A phenylalanine on a helix, with other hydrophobic side chains and several acidic ones nearby, was the most distinctive residue of this site. The target was the polymerase beta nucleotidyltransferase domain-containing protein from uncultured Candidatus Thioglobus sp., possibly just one domain of it.

Target sequence: MRISPEMRQYFKSACQNVEDKAFLFGSRANDSKRGGDIDVFILSNKHYDSDTVRTIRAKFMQKFGWQKLDLINWTFDEKNTFKDLVMDEAIEL

The starting design was a 92-residue minibinder: DFLDRFRDLLEDPDADDGEIRRLVREEMRRRPAVRRDPLNPVFQNYFRQFMRLRARARREGRPPDPQQATELRLLLRYIWRLALRRARAAAQ

Folding the sequences together gives this model.
Amino acid sequence: MRISPEMRQYFKSACQNVEDKAFLFGSRANDSKRGGDIDVFILSNKHYDSDTVRTIRAKFMQKFGWQKLDLINWTFDEKNTFKDLVMDEAIEL
Amino acid sequence: DFLDRFRDLLEDPDADDGEIRRLVREEMRRRPAVRRDPLNPVFQNYFRQFMRLRARARREGRPPDPQQATELRLLLRYIWRLALRRARAAAQ
């Protein structure tokens, strides 16, 4: 897993509730790639509204600008086939 | 790159729905291993739901949902990687 401590802390602080959890997946989770997109999902008890997700993404781009972020919010109990697939490779931040 | 063009079209509220559907059909034609992958029906179901919600958002004067566009793109990327890995393994 390769992201900076500052990015890790950003995603932890971006969680809207204390029980929410952030995860890294994709190429950055494997340490095998020097630069690809950053792929993150946040698990919560309720879906964040679109404005919340947009704000997290916008503030990330303002702070870390040279990297692209793919940000997804899912709920803990949501049935979602793609969620299940990425959980196999995900690393909790 | 197809995935970048796909992202651009999915996030563009003015992009024509027929063009988006044609782009996906043409990519599946070019990549039979992806088209035949067991996860392709899952992608197609997500794609149909996205296109319905996109049409609804347009009627309501809203942009398409960026999370659903992201999920579609990343799911297709995932299927693409798996299909290529399976094809290489079969050639061994």

All structures here were predicted, and every verdict on binding was computed from their interfaces rather than measured. Each round made replacements in the binder and compared the result with the incumbent, the best design so far.

Round 1 combined p.Leu39Ile and p.Asp65Val. Binder Leu39, on helix 4, had rested against target Leu85, while Asp65, in a loop, only grazed target Ser50. Computed binding went down. Neither new side chain held a contact, and binder Arg77 lost its salt bridge to target Asp39. Isoleucine's branching may have fitted poorly, but the two effects could not be separated.

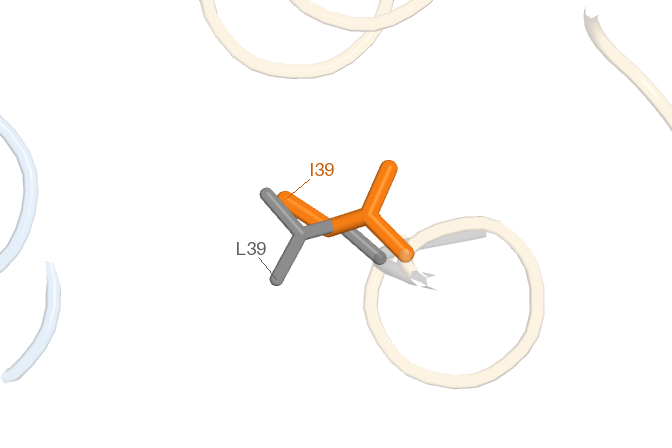
p.Leu39Ile, old binder overlaid on the new pose, with the old side chain gray and the new one orange; target residues, blue in these close-ups, were too distant to draw. These views use one predicted model apiece and draw its polar contacts as dashes; the discussion ignores those that don't recur across predictions.

Round 2 tried p.Gln67Tyr and p.Tyr78Val, both on helix 5. Gln67 had touched target Ile72 and hydrogen-bonded to the Asn73 backbone, and Tyr78 had leaned on target Leu85. The pair was predicted to weaken binding. The binder adopted a different pose, with Tyr67 hydrogen-bonding to target Asp51 and Arg54, and Val78 against target Phe25, Asp70 and Phe82. These contacts apparently did not compensate for the original arrangement.

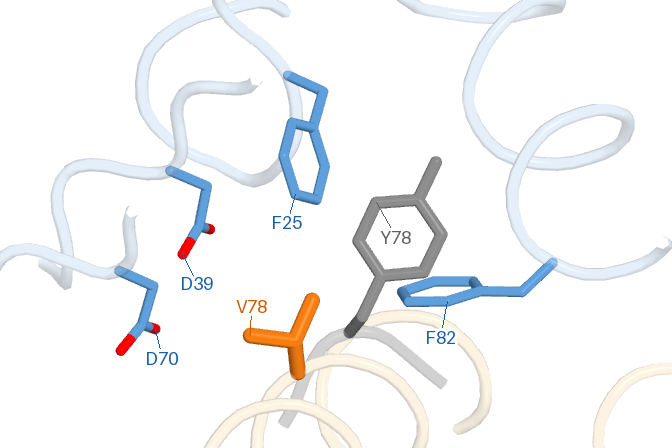
p.Tyr78Val with target Phe25, Asp39, Asp70 and Phe82, old binder overlaid on the new pose.

Round 3 brought p.Arg73Leu and p.Leu82Arg, also on helix 5. Arg73 had formed a salt bridge with target Asp70, and Leu82 had no lasting partner. Computed binding rose sharply, making this the incumbent. Leu73 made no steady contact, but Arg82 paired with target Asp88 and hydrogen-bonded to the Leu85 backbone. The pose shifted, bringing binder Tyr78 onto target Phe25 and binder Arg81 to target Asp37. A positive charge plausibly suited this acidic edge, although neither replacement was tested alone.

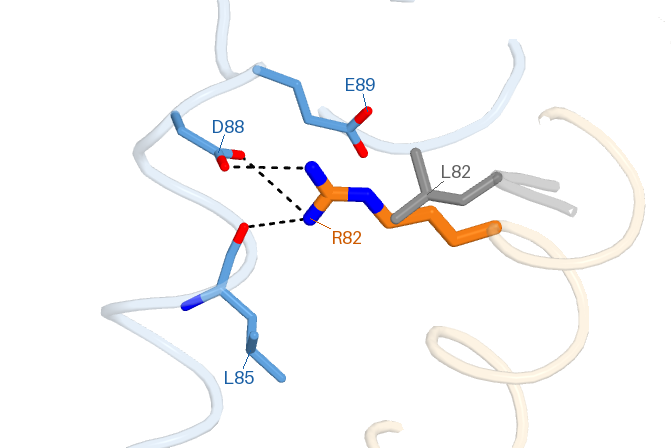
p.Leu82Arg with target Leu85, Asp88 and Glu89, old binder overlaid on the new pose.

In round 4 came p.Arg81Asn and p.Arg85Ser, further along helix 5. Arg81 had bridged to target Asp37 and Asp39, while Arg85 lay on target Gly26 and paired with Glu89. The change was predicted to destabilize the complex severely. Both new residues lost touch with the target, and salt bridges from binder Asp4 and Arg7 also disappeared. Short, neutral side chains presumably could not serve this acidic surface when substituted together.

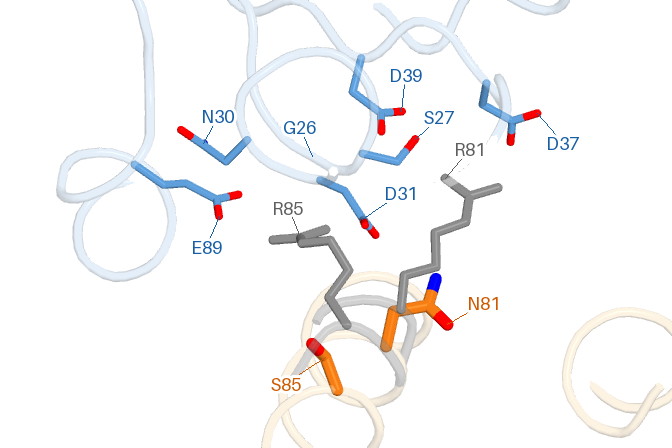
p.Arg81Asn and p.Arg85Ser with target residues including Gly26, Asp37, Asp39 and Glu89.

Round 5 paired p.Leu73Arg, a return to the starting residue, with p.Leu75Ala. Leu73 had no regular contact, and Leu75 had sat against target Phe82. This was predicted to strengthen binding and became the incumbent. Arg73 found no steady partner and Ala75 still touched Phe82, but the pose shifted so that binder Tyr46 met Phe82 and hydrogen-bonded to its backbone. The smaller alanine may have let the ring settle in, though the arginine could have contributed.

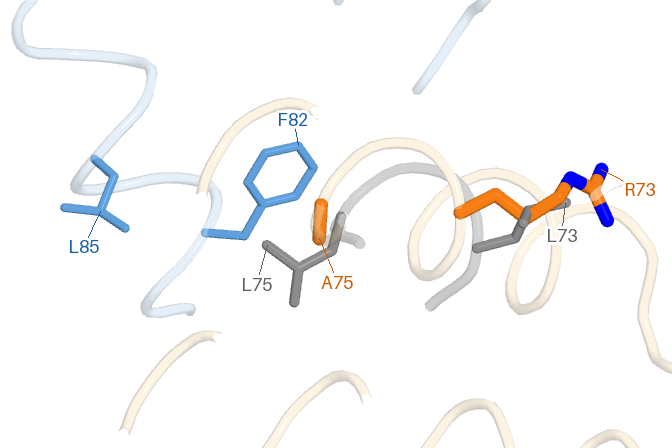
p.Leu75Ala and p.Leu73Arg with target Phe82 and Leu85.

Round 6 tested p.Leu74Gln and p.Arg77Phe on helix 5. Leu74 had nestled among target Phe25, Asp70, Ile72 and Phe82, and Arg77 had paired with target Asp37. Computed binding fell. Gln74 hydrogen-bonded to Asp70 and kept Phe82 but left Phe25 and Ile72, while Phe77 engaged nothing consistently. An aromatic ring may have been a poor match for the aspartates, but either replacement could have been responsible.

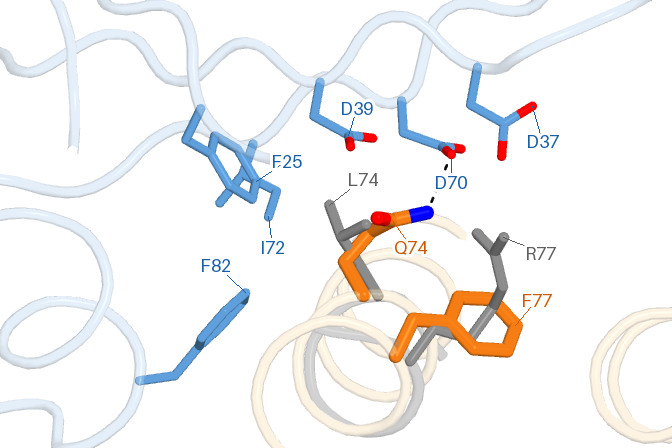
p.Leu74Gln and p.Arg77Phe with target Phe25, Asp37, Asp39, Asp70, Ile72 and Phe82.

Round 7 made p.Tyr46Ile alone, on helix 4. The tyrosine had lain against target Phe82 and hydrogen-bonded to its backbone. The replacement was predicted to weaken binding. Ile46 kept neither interaction, suggesting that the position needed tyrosine's reach, its hydroxyl, or both.

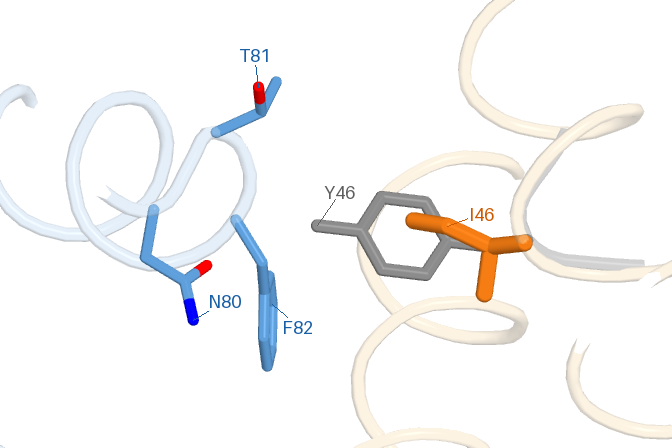
p.Tyr46Ile with target Asn80, Thr81 and Phe82.

Round 8 applied p.Arg85Gln to the binder arginine that paired with target Glu89. Computed binding was essentially unchanged, and the incumbent stayed. Gln85 had no steady contact, so this salt bridge seemed dispensable. That hinted that Arg81, or the combined loss, had mattered in round 4, although the pose had since shifted.

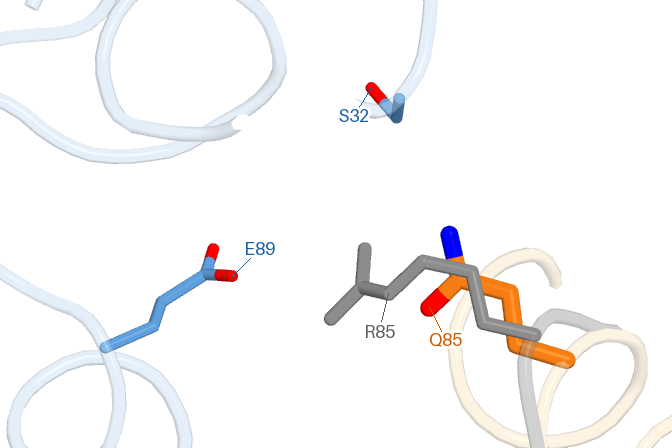
p.Arg85Gln with target Ser32 and Glu89.

Round 9 introduced p.Ala75Ile where the alanine touched target Phe82. It was predicted to destabilize the complex greatly. Ile75 still met Phe82, but the pose moved and binder Tyr46 lost both its packing and its hydrogen bond there. The branched side chain probably acted as a wedge, which supported the case for alanine in round 5.

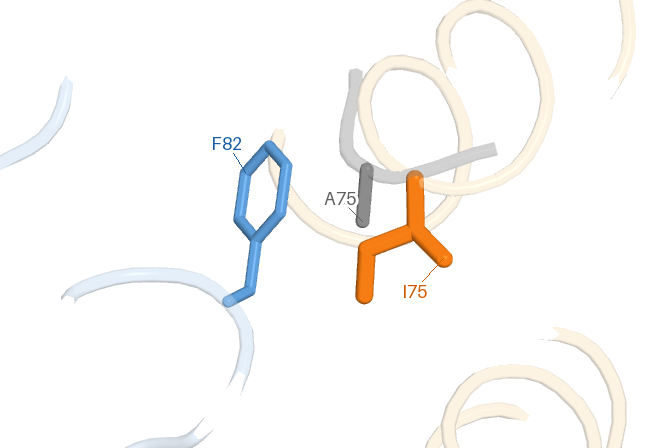
p.Ala75Ile with target Phe82.

Round 10 combined p.Leu74Ile and p.Arg77Gln. Leu74 had contacted target Phe25, Asp70, Ile72 and Phe82, and Arg77 had bridged to target Asp37. Predicted binding held about level, so neither was kept. Ile74 preserved leucine's contacts, while Gln77 had no stable partner. New salt bridges from binder Arg7 and Arg73 to target Asp70 may have offset the lost one.

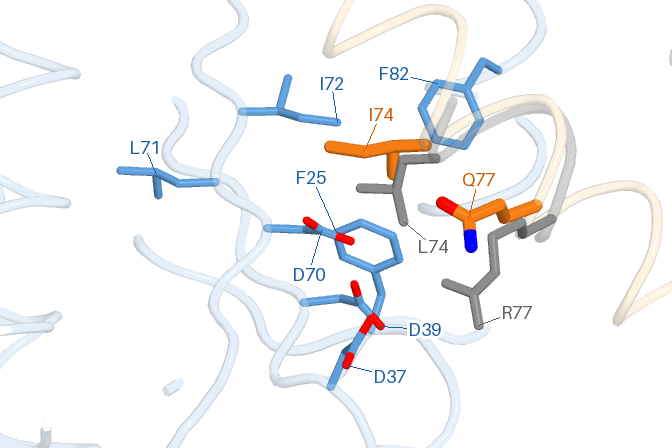
p.Leu74Ile and p.Arg77Gln with target residues including Phe25, Asp37, Asp70, Ile72 and Phe82.

Round 11 joined p.Arg7Gln with p.Leu74Phe. Arg7, on helix 1, had paired with target Asp37 while lying near the like-charged Lys68, and Leu74 had sat beside target Phe25 and Phe82. Computed binding dropped steeply. Gln7 merely brushed Lys68, Phe74 traded target Phe25 for Leu71, and binder Arg82 lost a salt bridge to target Glu89. Crowding by the ring, lost charge pairing, or both could have been the cause.

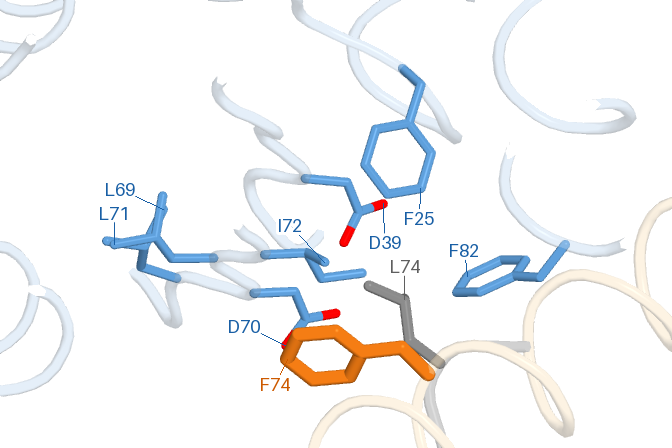
p.Leu74Phe with target residues including Phe25, Asp70, Leu71, Ile72 and Phe82.

Round 12 tried p.Arg7Phe and p.Tyr78Phe. Arg7 had bridged to target Asp37. Tyr78 had covered target Phe25, Phe82, Leu85 and Val86, hydrogen-bonding to Glu89 and the Leu85 backbone. The predicted stability of the complex scarcely moved, and the incumbent remained. Phe7 made no lasting contact, while Phe78 kept most of the hydrophobic packing. The ring therefore seemed more important than its hydroxyl, and Arg7 looked replaceable here.

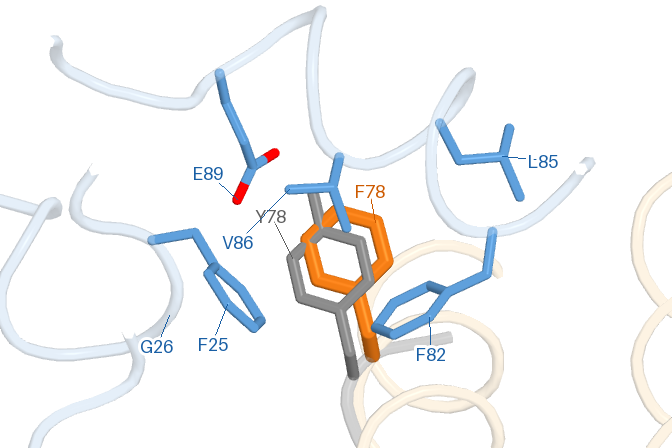
p.Tyr78Phe with target Phe25, Gly26, Phe82, Leu85, Val86 and Glu89.

Round 13 made p.Glu11Gln on helix 1, where the glutamate had paired with target Lys68. Computed binding stayed about the same, and the replacement was dropped. Gln11 gave up the contact, so that salt bridge had probably been worth little.

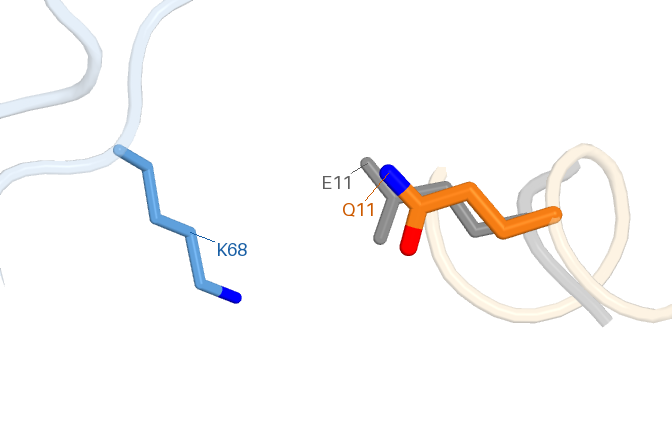
p.Glu11Gln with target Lys68.

Round 14 tested p.Thr70Met at a helix 5 position that had only skimmed target Leu71. It was predicted to leave binding much as it was and was not retained. Met70 reached target Asp70 and Ile72, but binder Glu71 lost its hydrogen bond to target Asn80, so gains and losses may have cancelled.

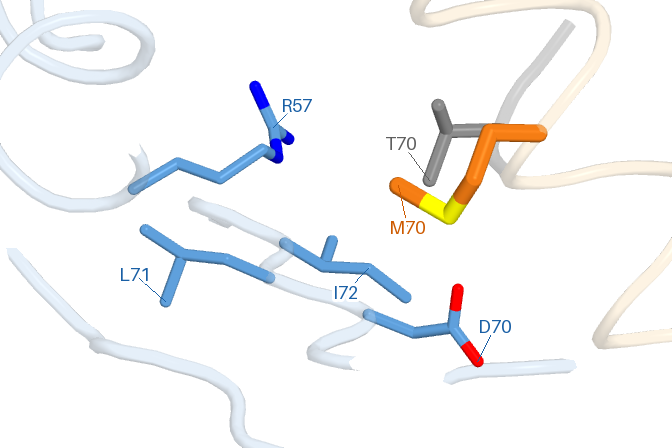
p.Thr70Met with target Arg57, Asp70, Leu71 and Ile72.

In round 15 the replacements were p.Glu71Asp and p.Tyr78Arg. Glu71, on helix 5, had touched target Ile72, Trp74 and Phe82 and hydrogen-bonded to Trp74 and Asn80. Tyr78 had covered the hydrophobic patch around target Leu85. The pair was predicted to weaken binding drastically. No reliable pose emerged, so new contacts could not be read. Aspartate may have been too short, or arginine unsuited to the patch.

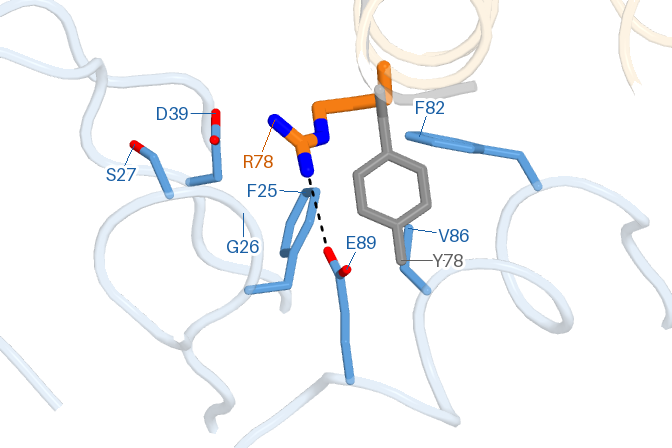
p.Tyr78Arg with target residues including Phe25, Phe82, Val86 and Glu89.

Round 16 took p.Leu74Phe by itself, replacing the leucine that contacted target Phe25, Asp70, Ile72 and Phe82. Computed binding went down. The ring again exchanged Phe25 for target Leu71, and binder Arg82 again lost target Glu89, suggesting an awkward fit. The fall was smaller than in round 11, so p.Arg7Gln had apparently added to the damage in that setting.

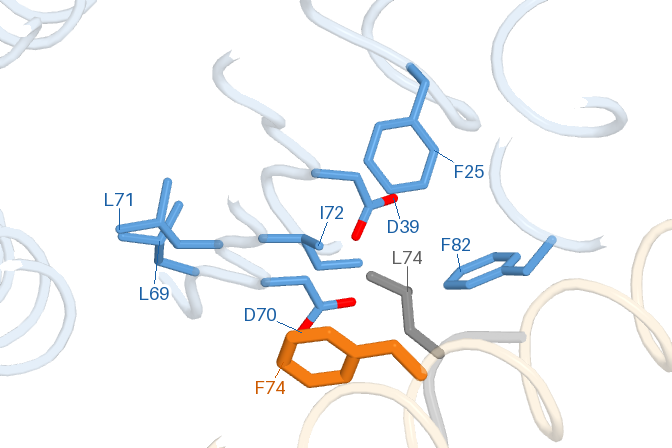
p.Leu74Phe with target residues including Phe25, Asp39, Leu71, Ile72 and Phe82.

Round 17 combined p.Arg77Tyr and p.Arg85His, at arginines that had paired with target Asp37 and Glu89, respectively. This was predicted to destabilize the complex. Neither ring found a steady partner, and binder Tyr78 slipped off target Phe25. Glutamine had been tolerated at each position in separate rounds, so the rings, or losing both charges at once, were the likelier problem.

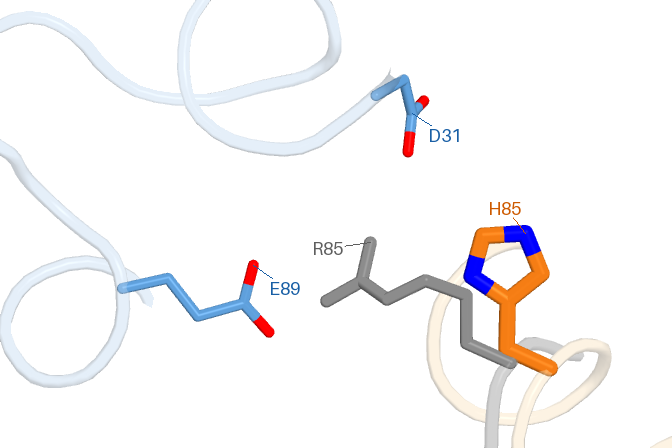
p.Arg85His with target Asp31 and Glu89.

Round 18 put p.Leu74Lys into the space bordered by target Phe25, Asp70, Ile72 and Phe82. Computed binding was about even with the incumbent, which stayed. Lys74 kept those contacts and added salt bridges to target Asp37, Asp39 and Asp70. The cost of taking a charge out of water may have consumed the benefit.

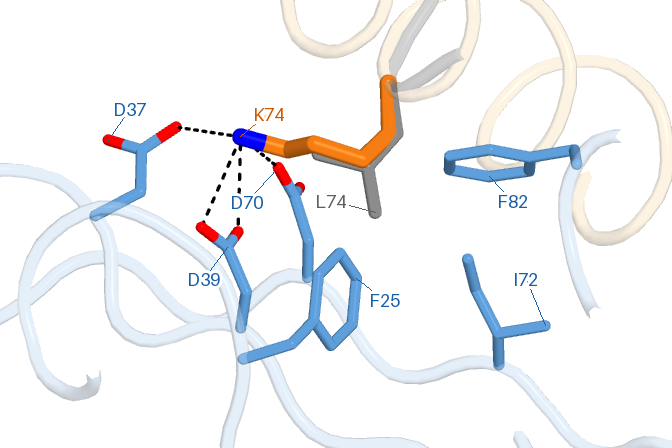
p.Leu74Lys with target Phe25, Asp37, Asp39, Asp70, Ile72 and Phe82.

Round 19 made p.Leu74Ala at the same leucine, beside target Phe25, Asp70, Ile72 and Phe82. Computed binding went up, and this became the incumbent. Ala74 touched only Asp70 and Phe82, but binder Arg7, Thr70 and Arg77 gained packing, and Arg77 now bridged to target Asp37, Asp39 and Asp70. Removing bulk probably let the neighbours approach more closely.

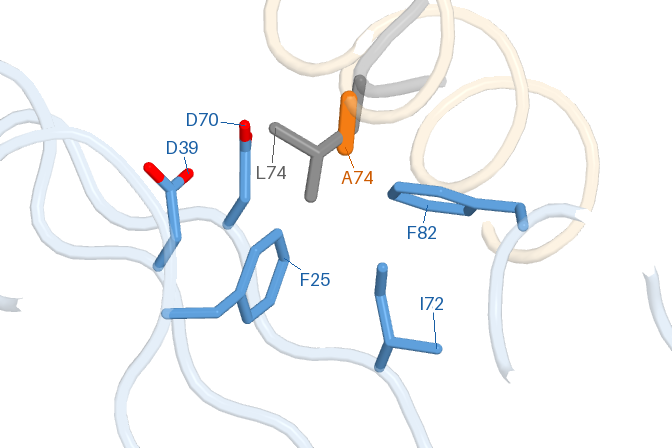
p.Leu74Ala with target Phe25, Asp39, Asp70, Ile72 and Phe82.

That design was the best overall. It differed from the start by p.Leu74Ala, p.Leu75Ala and p.Leu82Arg, had a confidently modelled interface, and was predicted to bind far more strongly.

Final sequence: DFLDRFRDLLEDPDADDGEIRRLVREEMRRRPAVRRDPLNPVFQNYFRQFMRLRARARREGRPPDPQQATELRAALRYIWRRALRRARAAAQ

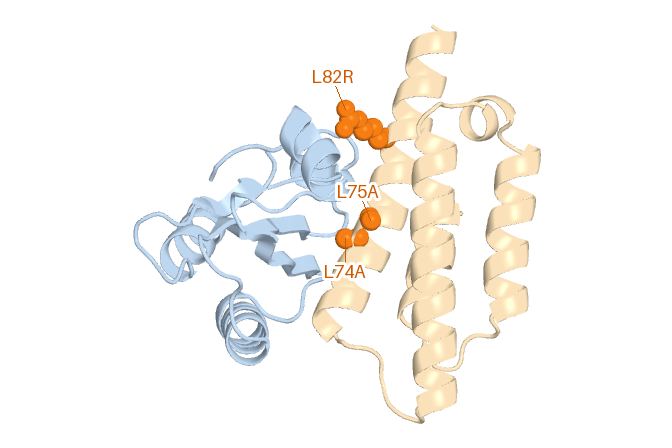
The whole final complex, with the target pale blue, the binder pale orange and side chains differing from the start as orange spheres.

The predictions favored a binder that fitted closely around target Phe82, with alanines at binder positions 74 and 75 and a tyrosine at 46 reaching the ring and its backbone. An aromatic residue at binder 78, tyrosine or phenylalanine, suited the patch around target Leu85 and Val86. Binder Glu71, hydrogen-bonded to target Trp74 and Asn80, and binder Leu39, against target Leu85, looked worth keeping, though each was changed only in a pair.

Around that core, the models favored arginines facing acidic residues, particularly binder Arg82 at target Asp88 and binder Arg77 at the aspartate cluster. Individual salt bridges, such as those from binder Glu11 and Arg85, were expendable, and extra contacts alone brought no assured gain. The predictions argued against isoleucine at binder 46 or 75 and phenylalanine at 74 and, on evidence from paired replacements only, against rings at 77 and removing Arg81 and Arg85 together.